Biochemist: The target is a bacterial polymerase beta nucleotidyltransferase domain-containing protein, or possibly one domain of it: MTEIIPLKHYHFLGELVSLPFVEAVYLFGSRARGDHRERSDIDLAVFCPSASAQDWLQVLAIVEQADTLLTIDCVRLDAEPENSPLRAAIERDKKVLYER

The starting design is a 77-residue minibinder: SNEEEREAFRSGGINPEEFKEVAERIVKKHRAKFAKLDDDDDRRRARRRLRRELRQLLEMAGDNEEAIRFLERYINQ

Here is the predicted structure of the unmutated complex.
């Protein structure tokens, strides 16, 4: 029996999507591909092209204070170079958690 | 005064007390997790994630010398 709550119902996700500058949140990595282990990281990509440095700090604060034992890897997608391998992997694997 | 220092830090675009708290939490969590990792692939991923996060924190700090000096406490360890 598992007590794992679906990712879209985590409180931190509700906090993230309530931010007016957040345009999208995607899951990527092993959880998005379906080959994760129970304790695998939660890999999030956040698309927020109008965010200031202070706005992004708010995102990081929410993630770092999240009430979960799992590590959350939070990537600012619009800050990744378009040709980076990380951005390509995110685009390949992503699952939509939120889009405005 | 402290308020004048905070105002100078804020004109760089970020709240200094919040910045320091978040940065410190990121590094501390990384170190705690890294100490428990015993798989080379997991260690490599953890180092790559920290490097990315530190790069982003440096970009957020911009040319704010106080924020840069604060981050340097962790980059050189």
């Amino acid at each position: 029996m598992t007590e794992i709550i679906p990712l879209k119902h985590y409180h931190f996700l509700g906090e993230l999507v309530s931010l007016p500058f957040v345009e999208a949140v995607y899951l990527f990595g092993s959880r998005a591909r379906g080959d994760h282990r129970e304790r695998s990281d939660i890999d999030l990509a956040v698309f927020c092209p109008s965010a200031s440095a202070q706005d992004w700090l708010q995102v990081l604060a929410i993630v770092e204070q999240a009430d979960t034992l799992l590590t959350i890897d939070c990537v600012r997608l619009d800050a990744e170079p378009e040709n980076s391998p990380l951005r390509a992997a995110i685009e390949r694997d992503k699952k939509v958690l939120y889009e405005r | 005064s402290n308020e004048e220092e905070r105002e100078a830090f804020r004109s760089g675009g970020i709240n200094p007390e919040e910045f320091k708290e978040v940065a410190e939490r990121i590094v501390k969590k990384h170190r705690a997790k890294f100490a428990k990792l015993d798989d080379d692939d997991d260690r490599r991923r953890a180092r790559r994630r920290l490097r990315r996060e530190l790069r982003q924190l440096l970009e957020m700090a911009g040319d704010n010398e106080e924020a840069i000096r604060f981050l340097e406490r962790y980059i050189n360890q």

How does it sit?

Structural biologist: The structures and binding effects here are computed estimates, not measurements. The binder's second and third helices cover a target helix, with binder Phe19, Val22 and Met60 on a hydrophobic patch formed by target Ala53, Trp56, Leu57, Leu60 and Ala61. Nearby, binder Lys29 pairs with target Glu64, Lys33 with target Asp41, and Arg49 and Arg52 with Asp73 on a target strand. This design is our baseline until a mutant improves on it.

Biochemist: Is it true that the binder's Gln56Arg/Leu57Val mutant binds more poorly?

Structural biologist: Yes, far more poorly, by prediction, with no reliable pose. Both third-helix residues only grazed the target, near its Trp56 and Leu60 respectively, so their contacts hardly explain the loss.

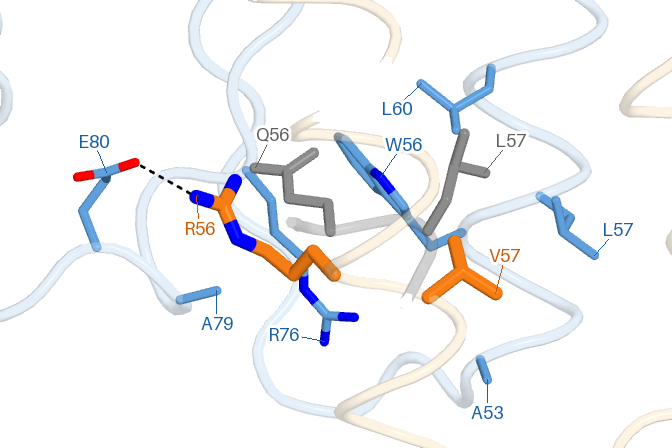
Gln56Arg/Leu57Val near target Trp56 and Leu60, with old side chains gray, new ones orange and target residues blue. Throughout, dashed lines are the polar contacts of just the one model drawn; some don't hold up in repeat predictions, and the text doesn't count them.

Biochemist: Is Arg49Asn/Met60Tyr bad news for binding?

Structural biologist: Yes, very bad in the model, which cannot place the binder confidently. Asparagine gives up the salt bridge to target Asp73, and tyrosine may crowd the hydrophobic patch. Either could be responsible.

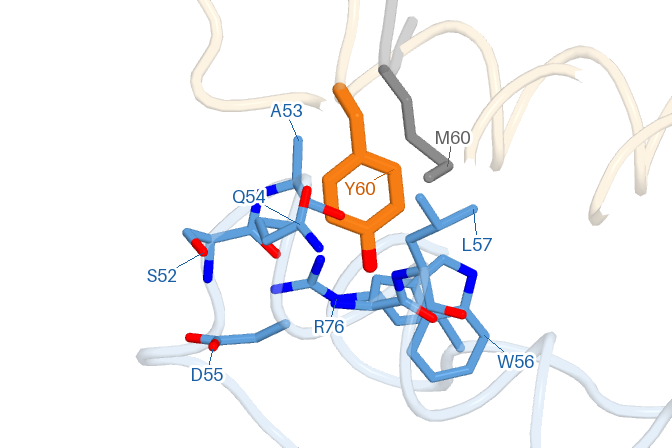
Met60Tyr, laid onto the earlier pose, near target Ala53, Trp56 and Leu57.

Biochemist: Does Gly13Ile/Arg52Glu bring stronger binding?

Structural biologist: No, predicted binding weakens sharply and the pose becomes uncertain. Glutamate may repel target Asp73, which arginine paired with, while isoleucine adds bulk to a binder loop that skimmed target Ala53 and Gln54.

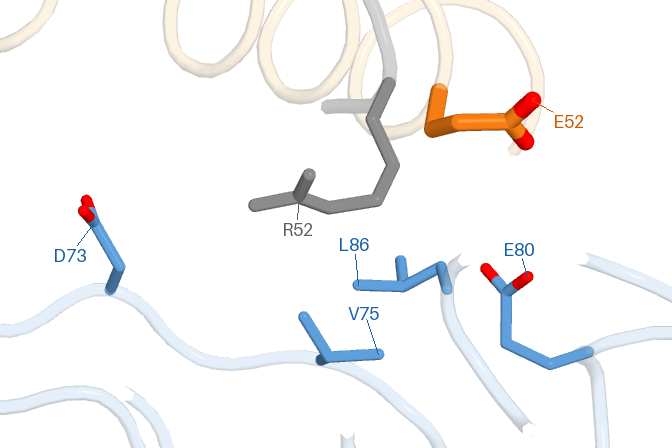
Arg52Glu near target Asp73, Val75 and Leu86.

Biochemist: Am I right that Phe19Ser/Lys29Arg binds less well?

Structural biologist: Yes, it is predicted to be much weaker, without a trustworthy pose. Serine removes the ring that lay against target Leu57. Arginine keeps the charge that paired with target Glu64, so I suspect the serine, though neither is tested alone.

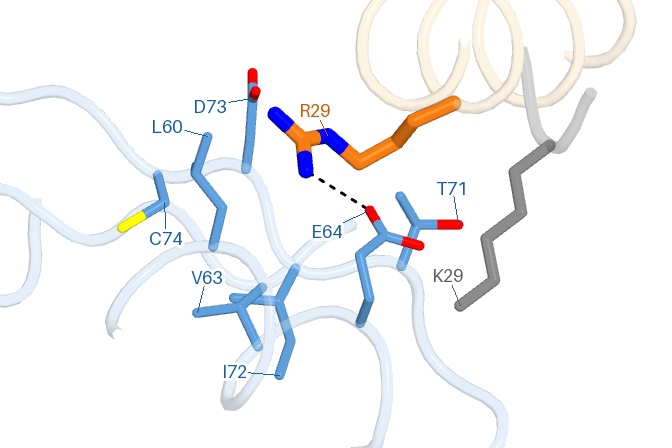
Lys29Arg near target Val63 and Glu64.

Biochemist: Does Arg49Val/Leu57Ala hurt?

Structural biologist: Yes, severely in the prediction, and no convincing pose emerges. Valine cannot form a salt bridge with target Asp73, and shrinking binder Leu57 might loosen the binder's own core. The starting design remains the baseline.

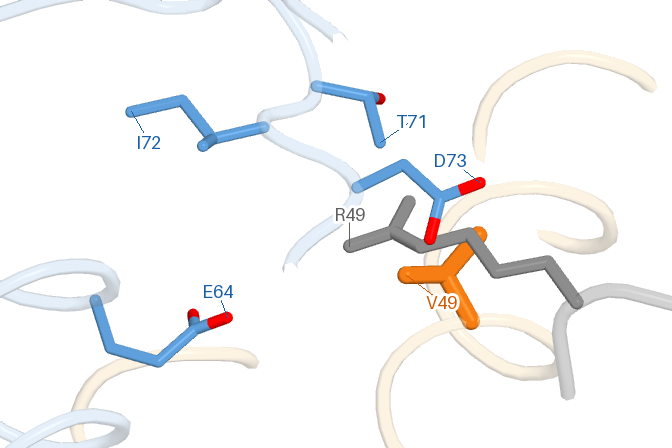
Arg49Val near target Thr71 and Asp73.

Biochemist: Does Glu4Gln/Glu18Leu strengthen binding?

Structural biologist: Yes, stronger binding is predicted, making this the baseline. In the second helix, Leu18 trades a hydrogen bond to target Gln54 for packing against target Leu57 and Ala61. Binder Gln56 also gains a hydrogen bond to target Trp56. Position 4 makes no lasting contact, so wider hydrophobic coverage is the likelier cause.

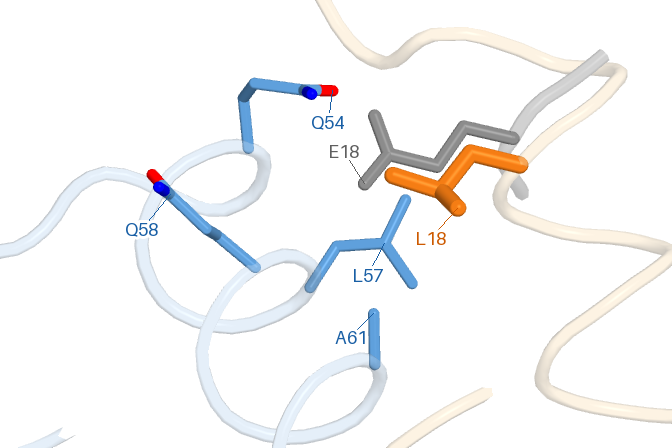
Glu18Leu near target Gln54, Leu57 and Ala61.

Biochemist: Is Ile26Met a poorer binder than that baseline?

Structural biologist: Yes, the model expects so. Isoleucine rested against target Glu64. Methionine also reaches target Leu60, but binder Met60 loses its contact there, so the longer side chain may displace a neighbor.

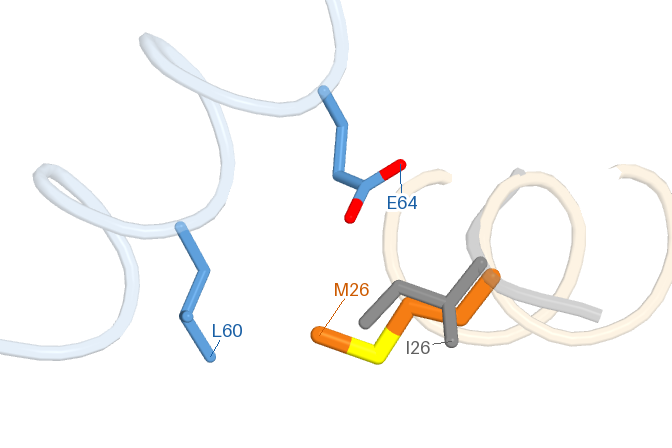
Ile26Met beside target Leu60 and Glu64.

Biochemist: Is Ile14Val bad for binding?

Structural biologist: No, neither good nor bad by prediction, so it is not kept. This loop residue still touches target Ala53 and adds target Leu57. Either branched side chain seems adequate.

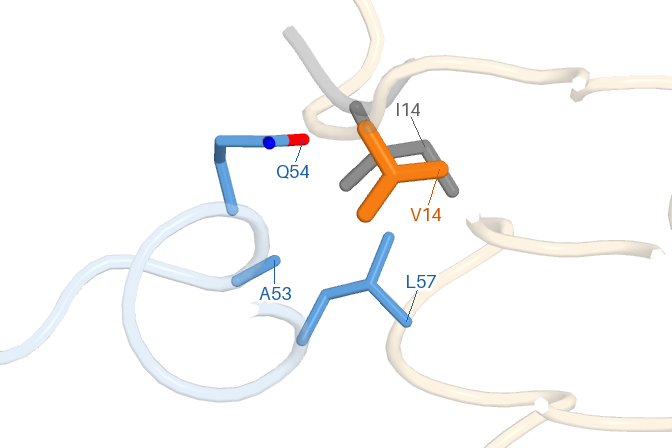
Ile14Val beside target Ala53 and Leu57.

Biochemist: Does Lys29Glu improve binding?

Structural biologist: No, predicted binding weakens. Lysine formed a salt bridge with target Glu64 and a hydrogen bond to its backbone. Glutamate loses both and brings like charges together, which probably explains the drop.

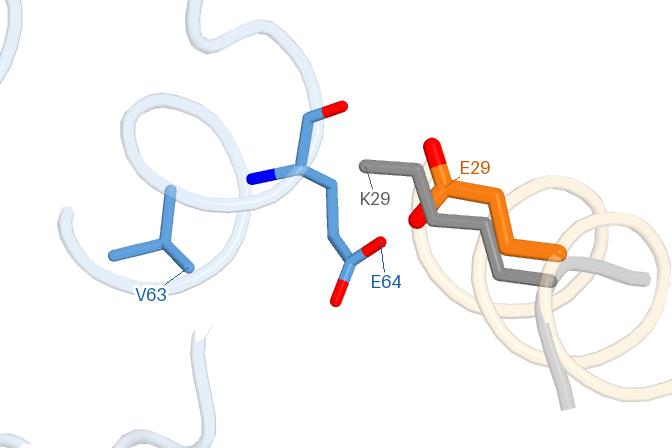
Lys29Glu near target Val63 and Glu64.

Biochemist: Is it true that Leu54Met/Met60Ile binds more poorly?

Structural biologist: No, it is predicted to bind more strongly and becomes the baseline. Ile60 still packs against target Ala53, Trp56 and Leu57, though no longer Leu60, and binder position 54 has no steady target contact. A compact side chain may suit the patch, but the contacts show no obvious gain.

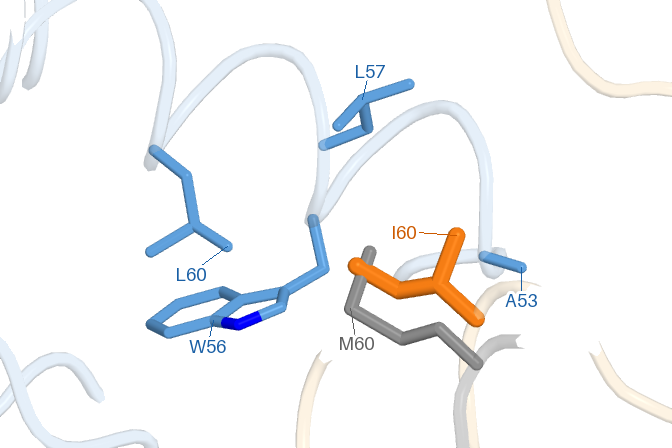
Met60Ile against target Ala53, Trp56, Leu57 and Leu60.

Biochemist: Is Ile26Val bad news?

Structural biologist: No, computed binding is about level, and isoleucine stays. Valine keeps the contact with target Glu64, while binder Glu21 gains a hydrogen bond to target Gln65. Slightly less bulk appears harmless.

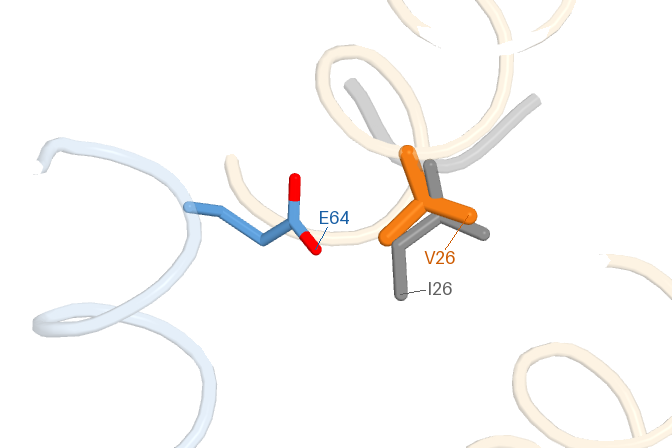
Ile26Val beside target Glu64.

Biochemist: Does Phe9Tyr/Arg25Leu give stronger binding?

Structural biologist: Yes, in the model, and both mutations are carried forward. Leu25 packs against target Glu64 as arginine did, binder Glu21 bonds to target Gln65, and position 9 stays off the interface. Leucine may cover the glutamate's hydrocarbon stem with less flexibility, but the credit cannot be divided.

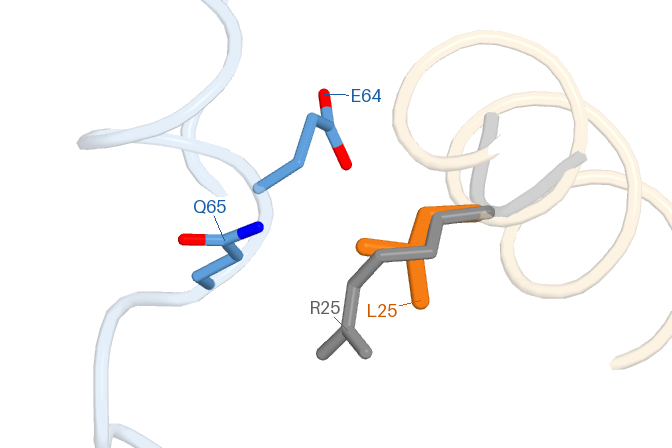
Arg25Leu near target Glu64 and Gln65.

Biochemist: Would I be right that Arg49Glu/Glu53Arg is weaker?

Structural biologist: No, predicted binding is comparable, so the baseline stands. Glu49 swaps salt bridges with target Asp41 and Asp73 for repulsion. Conversely, Arg53 replaces repulsion with a salt bridge to target Glu64 and a hydrogen bond to the backbone of target Ile72. The effects may cancel.

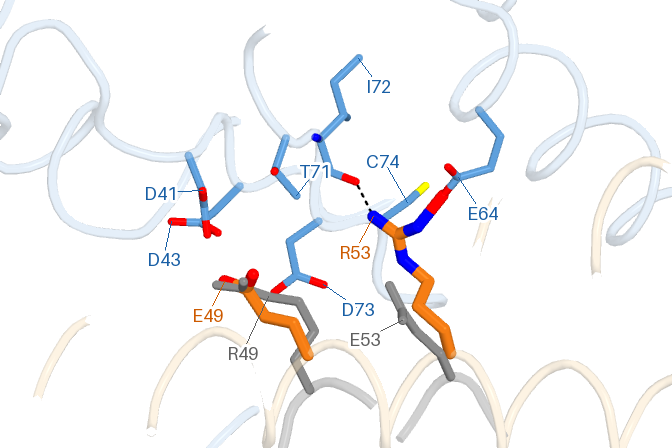
Arg49Glu/Glu53Arg near target Asp41, Glu64, Ile72 and Asp73.

Biochemist: Does Ile26Ala harm binding?

Structural biologist: No, it helps in the prediction and becomes the baseline. Alanine only brushes target Glu64. Binder Arg49 trades its salt bridges with target Asp41 and Asp73 for one with Glu64, and binder Lys33 gains a hydrogen bond to target Thr71. With methionine worse and valine neutral, I infer that freeing space here lets neighbors settle better.

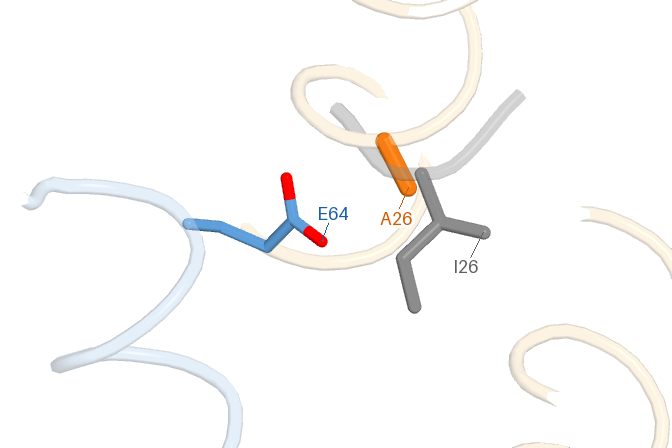
Ile26Ala beside target Glu64.

Biochemist: Does Lys28Ala/Arg49Lys tighten binding?

Structural biologist: No, it is expected to match the baseline and is not adopted. Position 28 has no stable target contact. Lys49 still lies against target Thr71 and Asp73 but loses the bonds to target Glu64 and Ile72, so those seem dispensable.

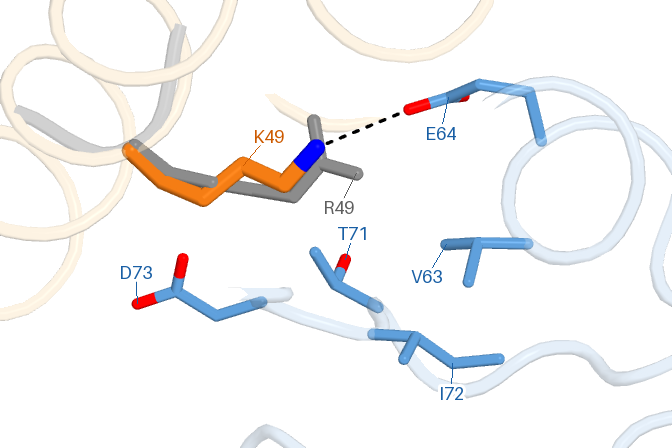
Arg49Lys near target Glu64, Thr71, Ile72 and Asp73.

Biochemist: Is it true that Arg49Lys/Glu53Lys binds less well?

Structural biologist: No, modelled binding is similar, so the baseline holds. Lys49 shifts to target Asp41 and Asp43, and Lys53 turns repulsion from target Glu64 into a salt bridge. Binder Gln56 loses its hydrogen bond to target Trp56, perhaps offsetting the better charge match.

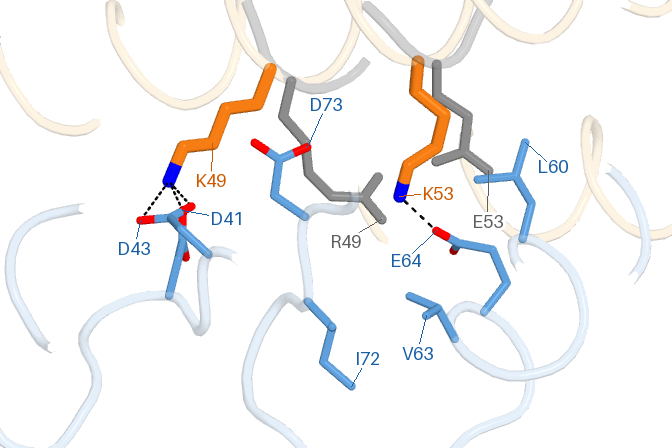
Arg49Lys/Glu53Lys near target Asp41, Asp43, Glu64 and Asp73.

Biochemist: Is Gln4Glu/Ile14Val bad news?

Structural biologist: No, it is predicted to be neutral, and neither mutation is kept. Valine touches target Ala53 as isoleucine did. Restoring Glu4 at no apparent cost supports Leu18 as the source of the earlier gain.

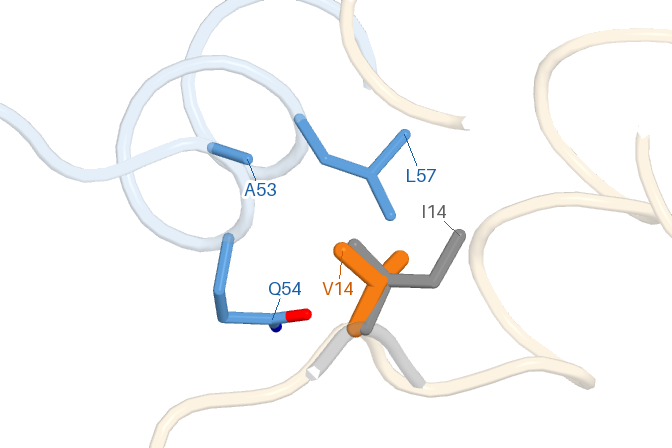
Ile14Val near target Ala53, Gln54 and Leu57.

Biochemist: Does Leu25Tyr/Arg45Val bring stronger binding?

Structural biologist: No, predicted binding falls steeply. Val45 removes a repulsion from target Arg37, and Tyr25 still packs against target Glu64. However, binder Lys29 loses its hold on Glu64, binder Lys33 loses its bond to target Thr71, and binder Arg49 moves to the target's aspartates. The bulky ring may disturb this network, though valine could also weaken its helix.

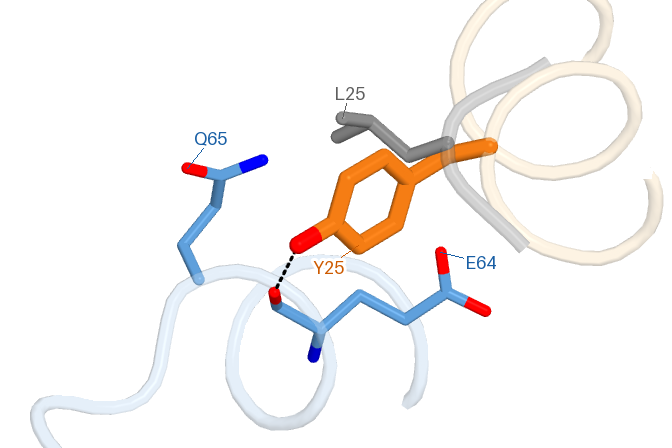
Leu25Tyr near target Glu64 and Gln65.

Biochemist: Is Glu5Pro a poorer binder?

Structural biologist: No, computed binding is comparable, and the baseline stays. Neither residue makes steady target contact, and proline is often tolerated near a helix's start.

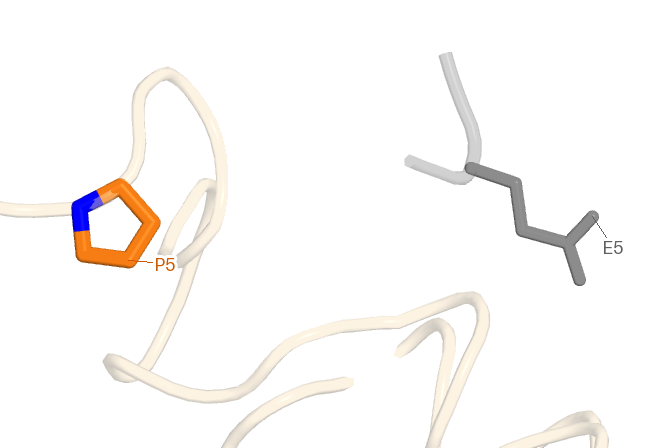
Glu5Pro, with the old binder laid onto the new pose and no target residue close enough to draw.

Biochemist: Which design is best overall?

Structural biologist: The one carrying Glu4Gln/Phe9Tyr/Glu18Leu/Arg25Leu/Ile26Ala/Leu54Met/Met60Ile. It has a confident modelled interface and is predicted to bind far better than the start.

Its sequence is: SNEQEREAYRSGGINPELFKEVAELAVKKHRAKFAKLDDDDDRRRARRRLRREMRQLLEIAGDNEEAIRFLERYINQ

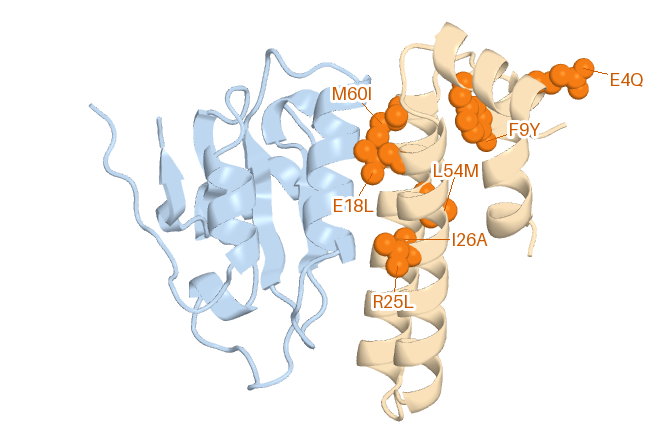
The final complex, with the target pale blue, the binder pale orange and side chains that differ from the start as orange spheres.

Biochemist: What does this target want from a binder?

Structural biologist: The predictions favor hydrophobic coverage of the target helix around its Leu57, supplied by binder Leu18, Phe19, Val22 and Ile60, with isoleucine or valine at 14. Beside target Glu64, they favor a small residue at binder position 26 and lysine at 29, with leucine at 25 in the best design. Toward the target's acidic strand and loop, that design keeps Lys33, Arg49 and Arg52, although charges at 49 and 53 can be rearranged together.

The predictions argue against a long side chain at 26 or an acid at 29. On evidence from paired mutations only, they also discourage tyrosine at 25 or 60, serine at 19, glutamate at 52, short neutral residues at 49 and shrinking binder Leu57.